# Fitting a minibinder to a MaoC family dehydratase

How can one small protein cover greasy helices, satisfy the backbone of an exposed strand and accommodate scattered charges? This site on the target, a MaoC family dehydratase from Alphaproteobacteria, poses all three problems.

Target sequence: MESALLALPGGTYVITPQRDAALREALAADPGPGNLAHPIFYYIASQVGMGLTVAELCARCDFNLADGAMITKSDVDFVDDLRVGDEYAVTGEIVSLIRKPSRTFGAVDVLTYRLRLTHPNRGLAATCVNEWILPQKGASA

The starting binder has 76 residues, forming four helices and a short strand.

Starting sequence: GPEDPAEVLKEALNALSEEERKEFLEFAEKMDRKRKKWRKRDKKVFLAVLNYLGAKIRGDDVEAESVEETIEILSQ

The two are predicted to dock like this:
Amino acid sequence: MESALLALPGGTYVITPQRDAALREALAADPGPGNLAHPIFYYIASQVGMGLTVAELCARCDFNLADGAMITKSDVDFVDDLRVGDEYAVTGEIVSLIRKPSRTFGAVDVLTYRLRLTHPNRGLAATCVNEWILPQKGASA
Amino acid sequence: GPEDPAEVLKEALNALSEEERKEFLEFAEKMDRKRKKWRKRDKKVFLAVLNYLGAKIRGDDVEAESVEETIEILSQ
Repeated sequence: MESALLALPGGTYVITPQRDAALREALAADPGPGNLAHPIFYYIASQVGMGLTVAELCARCDFNLADGAMITKSDVDFVDDLRVGDEYAVTGEIVSLIRKPSRTFGAVDVLTYRLRLTHPNRGLAATCVNEWILPQKGASA
Repeated sequence: GPEDPAEVLKEALNALSEEERKEFLEFAEKMDRKRKKWRKRDKKVFLAVLNYLGAKIRGDDVEAESVEETIEILSQ
């Protein structure tokens, strides 16, 4: 199976107590019950742990980040709560890259990619699907 | 520098209008309470903050003022 261009490198992320407390303070949120992390860490952990910078992900799409990548969707499905203190494994893949016409830009590529956070002892915790638009200046669909 | 997610998030929130900041904080609070499946295609303020957060915590050279620019583009 040839999935090297589809698979993301992955990595790990730890939601430390200090990180969760600081984030909750920034959000004016209550302290989490028990060891539960703020669920917005689904995005933070998966972005850090996917193993690519924004520029590197764009390059895989033959897109120059300087032209302005932009997120248009982030859907997340929590199978389990995110937890403080343990190391999450991050895995994922590019799902599709589709050229479409755009009123604003003439054309865009629509990148869809999926990331997963897996707890070392409890298994899959969350799956998110993100969509970006990648403006294709001077191109047509 | 260290791209602390909480500090990056504060930068984004400070760049928002008071109404936009309230919208984001209310949504984040709802996430914390419900902890369920989320589909956020049309939450433009939320997506704009995520756009900045994701880029900045991975070391991209972006400015917090881009959050409002992103909101404008997403609103078209």

Every structure and binding outcome here is computed, and nothing is measured. Each variant is made from, and compared with, the incumbent, meaning the best design so far.

## The helical face

Binder I57, in helix 3, rests against target I44 and V48. Will the target be bound less tightly after I57L?

Prediction: No, about equally tightly. Leucine reaches the same pair, suggesting that either aliphatic shape suits this patch. The incumbent stays, as it does after any tie.

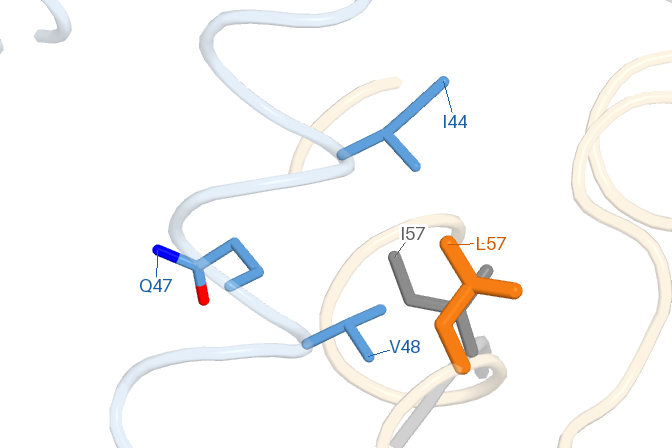
I57L beside target I44, Q47 and V48, with the old side chain gray, the new one orange and target residues blue. These views use one predicted model apiece and draw its polar contacts as dashes; the description keeps to bonds found in a majority of the models.

In helix 2, binder A28 touches target L27, and its backbone hydrogen-bonds to target H38. Does A28Q tend to improve or spoil binding?

Prediction: It seems to do neither. Glutamine hydrogen-bonds to H38 and the L27 backbone, perhaps only repaying the cost of taking its amide out of water.

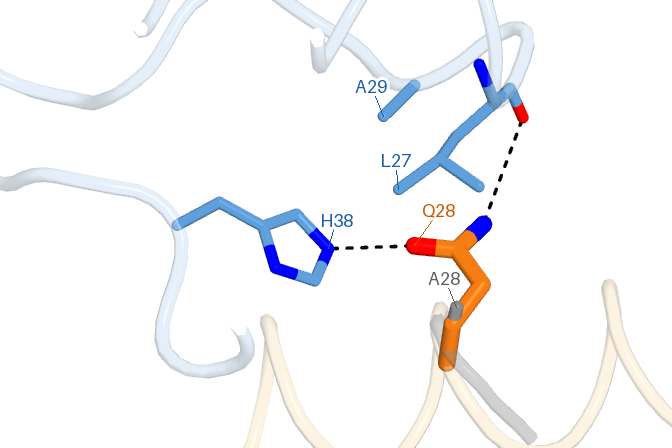
A28Q with target L27, A29 and H38.

Binder F46, in helix 3, only grazes target I40 and Y42. Would one anticipate weaker binding from F46I?

Prediction: No, one would anticipate better binding, and this variant becomes the incumbent. Isoleucine makes no lasting target contact, but binder F27 and M31 now meet target I40, and M31 also reaches target F78, while the binder's tail loses some contact. Removing the bulky ring may let helix 2 settle against the target.

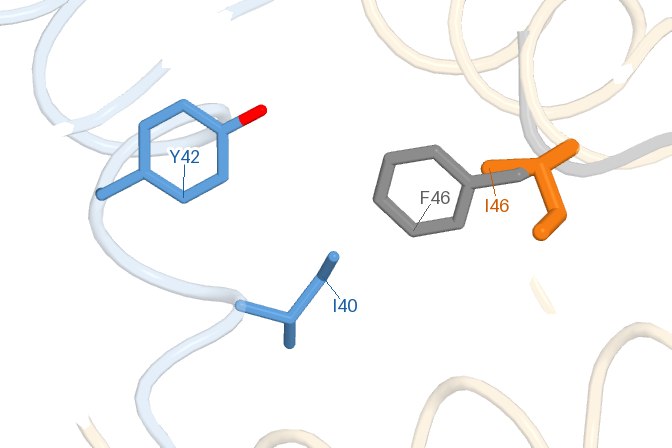
F46I near target I40 and Y42.

Further along helix 3, binder R58 lies against target Q47 and V54, hydrogen-bonding to Q47 and the backbone of target L52. Is there any binding benefit from R58T?

Prediction: No benefit, no harm. Threonine contacts target Q47 and T53 and hydrogen-bonds to the V54 backbone, apparently an even trade.

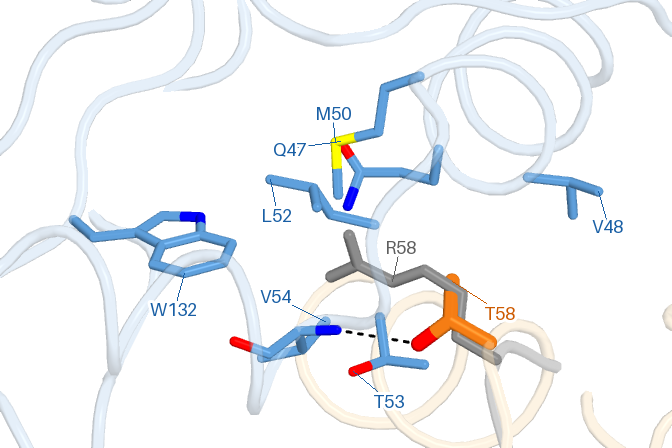
R58T among target Q47, L52, T53 and V54.

## The strand and its flanking contacts

Binder K36, in the loop before the strand, brushes target V76 and F78. Will the target be bound less tightly after K36E?

Prediction: Yes, less tightly, so lysine stays. Glutamate brushes the same residues, leaving the loss unexplained by direct contacts. Repulsion from target D77 and D81 is one possibility.

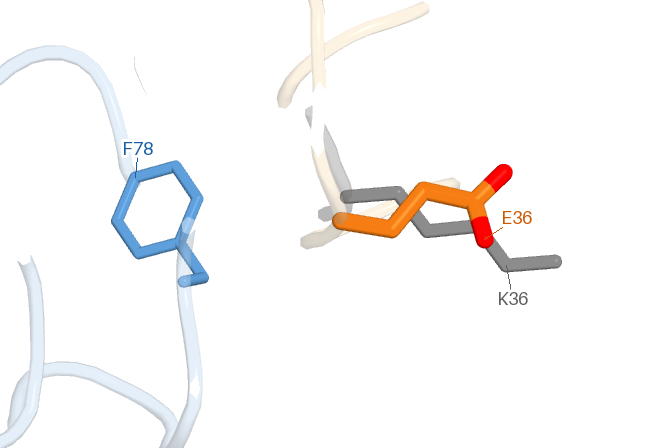
K36E beside target F78.

On the strand, binder W38 pairs backbone to backbone with target V76 and leans on it. Does W38Q tend to improve or spoil binding?

Prediction: It tends to spoil it, and the mutation is dropped. Glutamine preserves both interactions, although binder M31 loses target F78. A polar amide is probably a poorer neighbor for these hydrophobic residues.

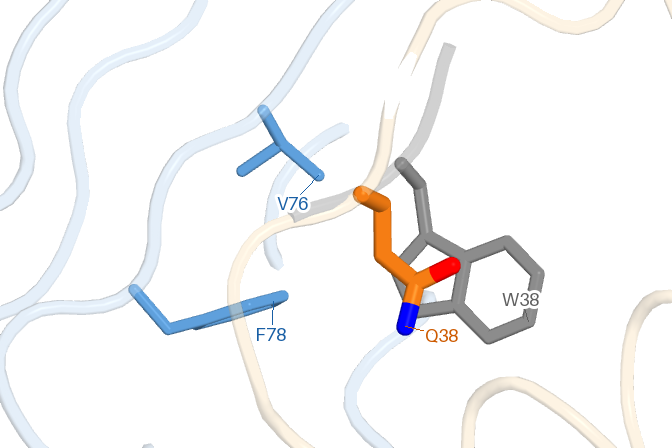
W38Q with target V76 and F78.

Binder P5, at the start of helix 1, contacts target I44. Would one expect the P5A variant to bind less well than the incumbent?

Prediction: No, comparable binding is expected. Alanine still meets I44, so the proline ring appears dispensable.

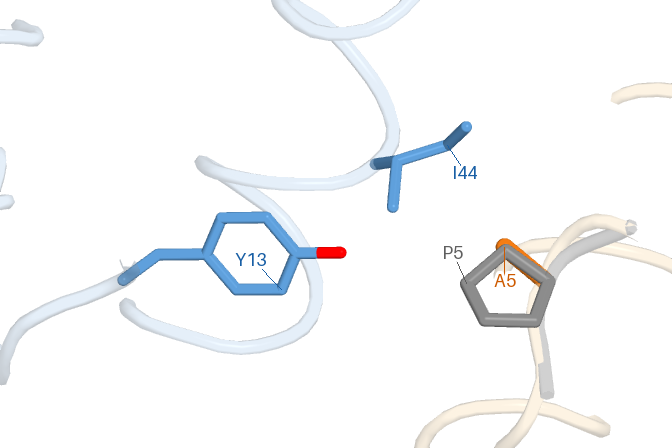
P5A near target Y13 and I44.

Binder D32, in helix 2, forms a salt bridge with target R24 and sits against target H38 and P39. Any binding benefit from D32W?

Prediction: None. It is a liability, and aspartate remains. Tryptophan spreads across target R24, P33, L36, H38 and P39, but the salt bridge disappears, and binder M31 and R35 lose target F78 and L36, respectively. The large ring may disturb its neighbors more than its added contact is worth.

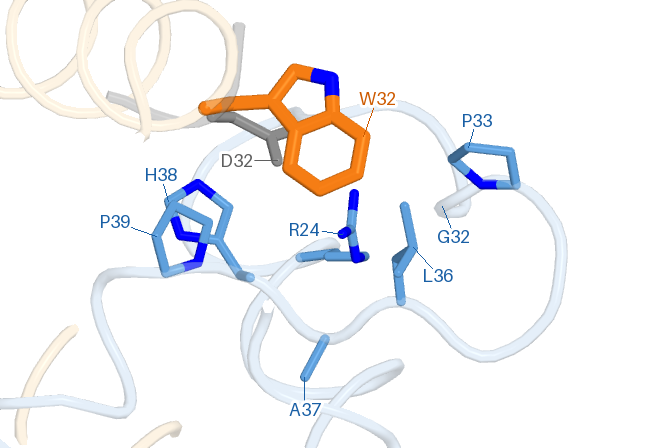
D32W among target R24, P33, L36, H38 and P39.

Binder K40, on the strand, touches and hydrogen-bonds to target Y42 and S74, with a further bond from its backbone to target D75. Will the target be bound less tightly after K40I?

Prediction: No, more tightly, so K40I joins F46I in the incumbent. Isoleucine keeps the packing and backbone pairing with S74 but gives up Y42 and D75, while binder R39 gains a hydrogen bond to the target V76 backbone. Beta-branched residues favor extended conformations, so isoleucine may steady the strand. Removing a positive charge near target K73 could also help.

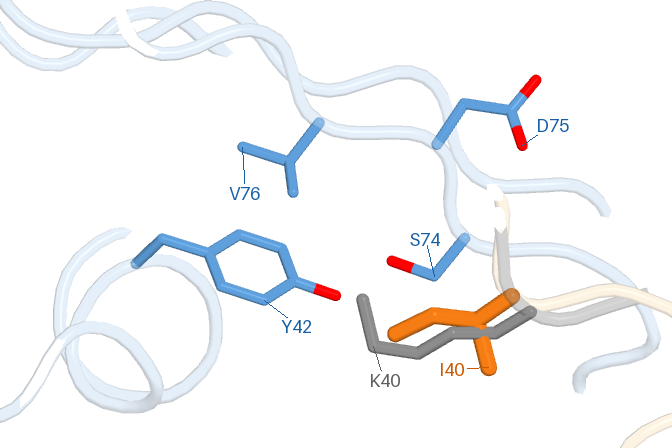
K40I with target Y42, S74, D75 and V76.

In this incumbent, binder W38 still pairs with and rests on target V76. Does W38V tend to improve or spoil binding?

Prediction: It seems to do neither. Valine maintains both interactions, and binder M31 regains target F78, a contact lost with K40I. Together with the earlier glutamine variant, this suggests that hydrophobic character matters more than size here.

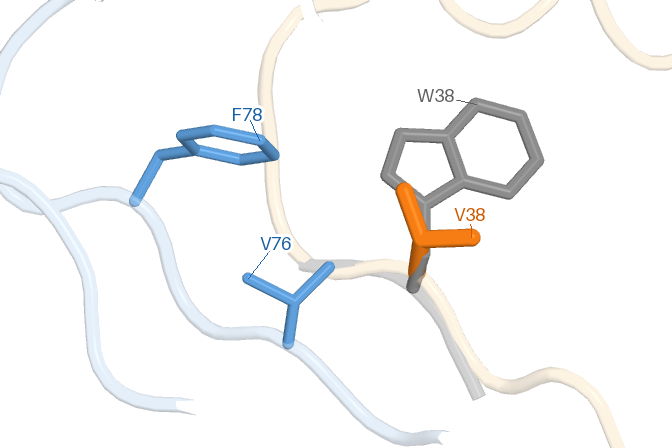
W38V beside target V76 and F78.

## The binder's loops

Binder E63, in the loop after helix 3, has no persistent target contact. Would one anticipate weaker binding from E63L?

Prediction: Yes, weaker binding is anticipated, and glutamate stays. Leucine reaches target V54, L65 and A69, while binder I73 loses target F105. The new hydrophobic contact may shift the binder at the expense of its fit elsewhere.

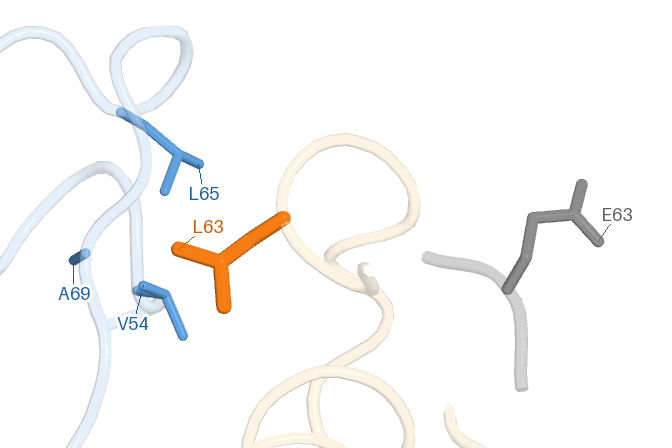
E63L near target V54, L65 and A69, with the old binder laid onto the new pose.

Binder R35, in the loop after helix 2, lies on target L36 and P39 and forms a salt bridge with target D81, but sits close to the like charge of target R24. Any binding benefit from R35G?

Prediction: Neither benefit nor harm. Glycine gives up these contacts, while binder W38 gains target F78. Relief from repulsion may offset the lost attraction.

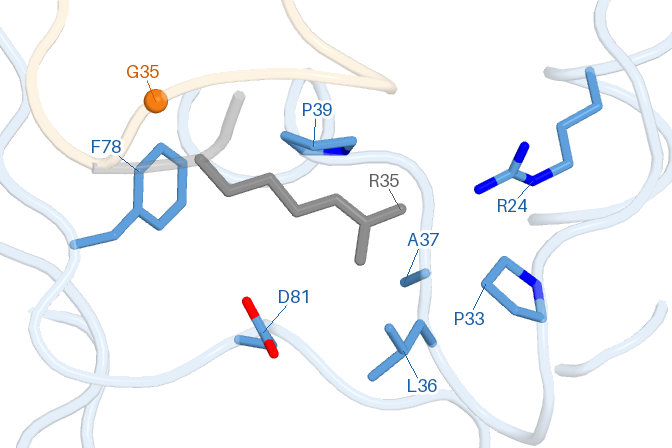
R35G among target R24, L36, P39 and D81.

Binder D4, just before helix 1, makes no stable contact with the target. Will D4E loosen binding?

Prediction: No, it is about equally tight. The longer side chain forms a salt bridge with target R19, but such peripheral pairs often gain little, probably because water competes for both charges.

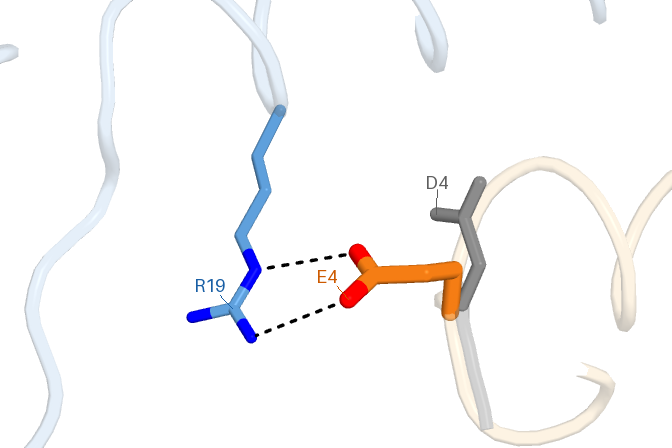
D4E beside target R19.

## Along the binder's helices

Binder E23, in helix 2, also lacks a regular partner on the target. Does E23Q tend to help or hurt binding?

Prediction: Apparently neither. Glutamine finds no partner either. The salt bridge between binder R35 and target D81 lapses, again suggesting that it is not essential.

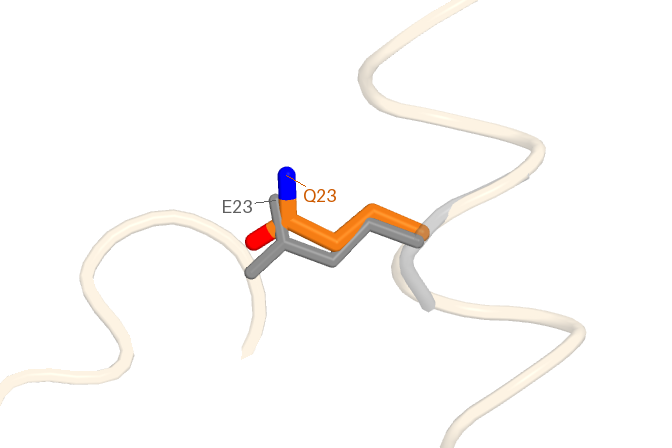
E23Q, with no target residue close enough to be drawn.

Binder A6, in helix 1, nestles against target A22. Would one expect A6G to bind less well than the incumbent?

Prediction: No, comparable binding is expected. Glycine only skims target A22, L23 and A26, so the missing methyl group probably contributes little.

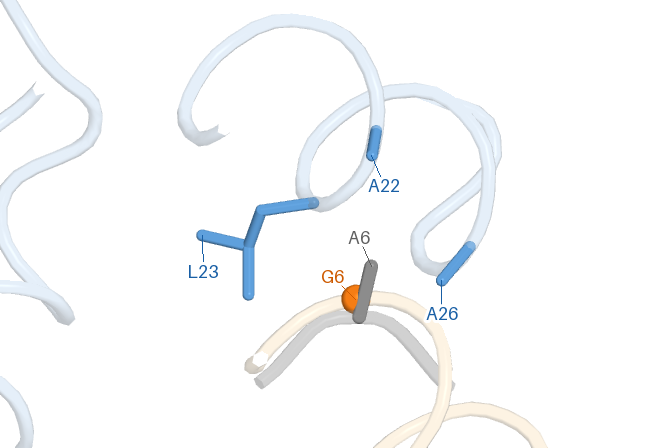
A6G near target A22, L23 and A26.

Binder N51, in helix 3, touches target I71 and hydrogen-bonds to its backbone. Is there any binding benefit from N51S?

Prediction: None. It is a liability, so asparagine is retained. Serine loses the hydrogen bond and makes only glancing contact with target Y43 and I71. It is probably too short to satisfy that backbone group.

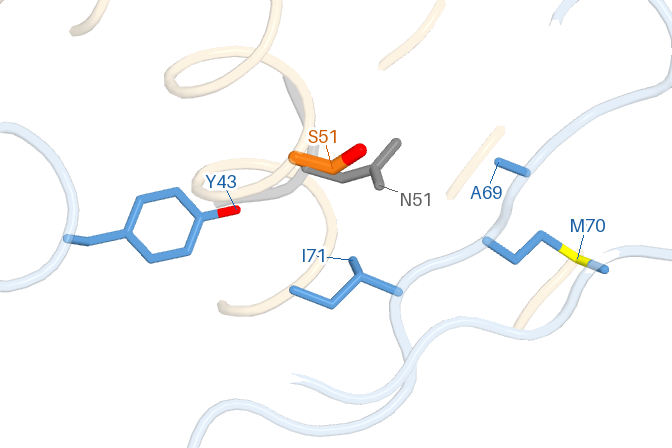
N51S with target Y43, A69, M70 and I71.

Binder L9, in helix 1, contacts target L23 and L27. Will the target be held less tightly after L9I?

Prediction: No, about as tightly. Isoleucine loses L23 but keeps L27, which seems to provide enough hydrophobic cover.

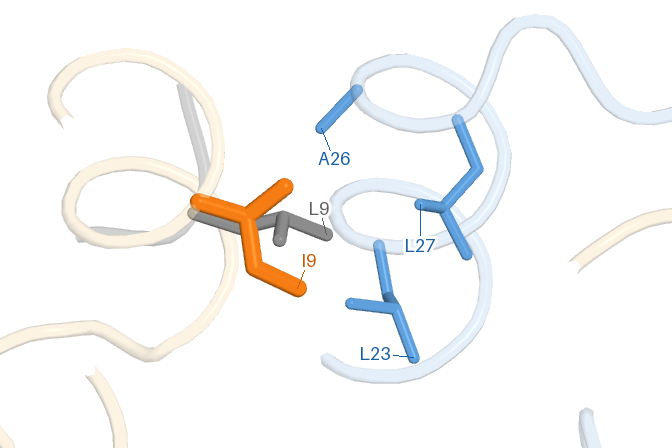
L9I beside target L23, A26 and L27.

Binder D32 still pairs with target R24 and rests on target H38 and P39. Does D32V tend to improve or spoil binding?

Prediction: It seems to do neither. Valine retains only H38, while binder M31 and W38 both gain target F78. Since the salt bridge can go without a net penalty, bulk is the likelier explanation for the tryptophan result.

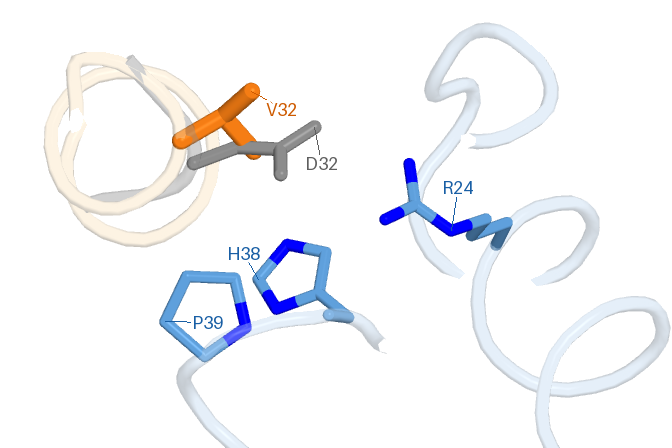
D32V with target R24, H38 and P39.

Binder K10, in helix 1, leans on target A26. Would one anticipate weaker binding from the charge reversal K10E?

Prediction: No, comparable binding is anticipated. Glutamate also meets A26, suggesting that this contact uses the side chain's carbon stem rather than its charged tip.

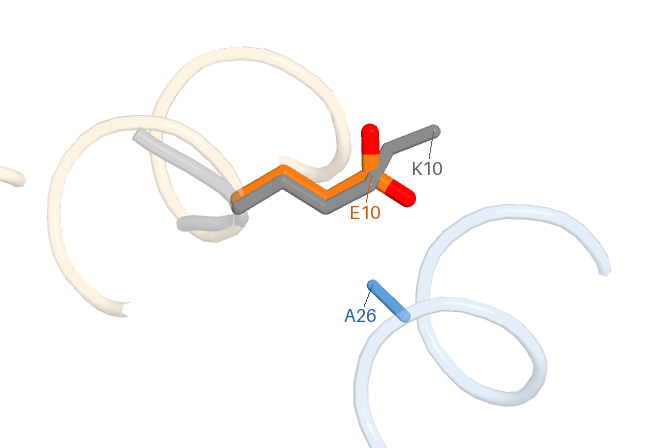
K10E beside target A26.

## The whole interface

The best design carries F46I and K40I, and is predicted to bind far better than the starting design, with a confidently modelled interface.

Final sequence: GPEDPAEVLKEALNALSEEERKEFLEFAEKMDRKRKKWRIRDKKVILAVLNYLGAKIRGDDVEAESVEETIEILSQ

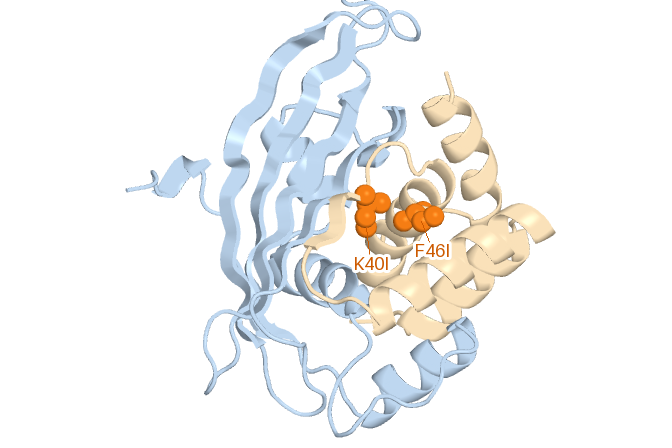
The final complex, with the target pale blue, the binder pale orange and the side chains changed by F46I and K40I as orange spheres.

The predictions favor a binder that pairs its backbone with the target's exposed strand, through binder positions 36, 38 and 40 opposite target F78, V76 and S74. They prefer isoleucine to lysine at 40 and a hydrophobic residue, large or small, at 38. Binder N51 supplies a further hydrogen bond to the target I71 backbone.

Around that strand, the modelled interface is largely hydrophobic. Binder L9, F24 and L25 cover target L27, binder M31 meets target P39, I40 and Y42, and binder L50, L53 and I57 cover target Y43, I44 and V48. At binder position 46, isoleucine is favored over phenylalanine even without a direct contact.

The predictions argue against glutamate at binder position 36, glutamine at 38, a short serine at 51, a bulky ring at 32 and leucine at 63. They tolerate modest changes in helix 1 and show no gain from an extra peripheral salt bridge. Above all, they favor satisfied backbone groups and well-fitting hydrophobic side chains over simply touching more of the target.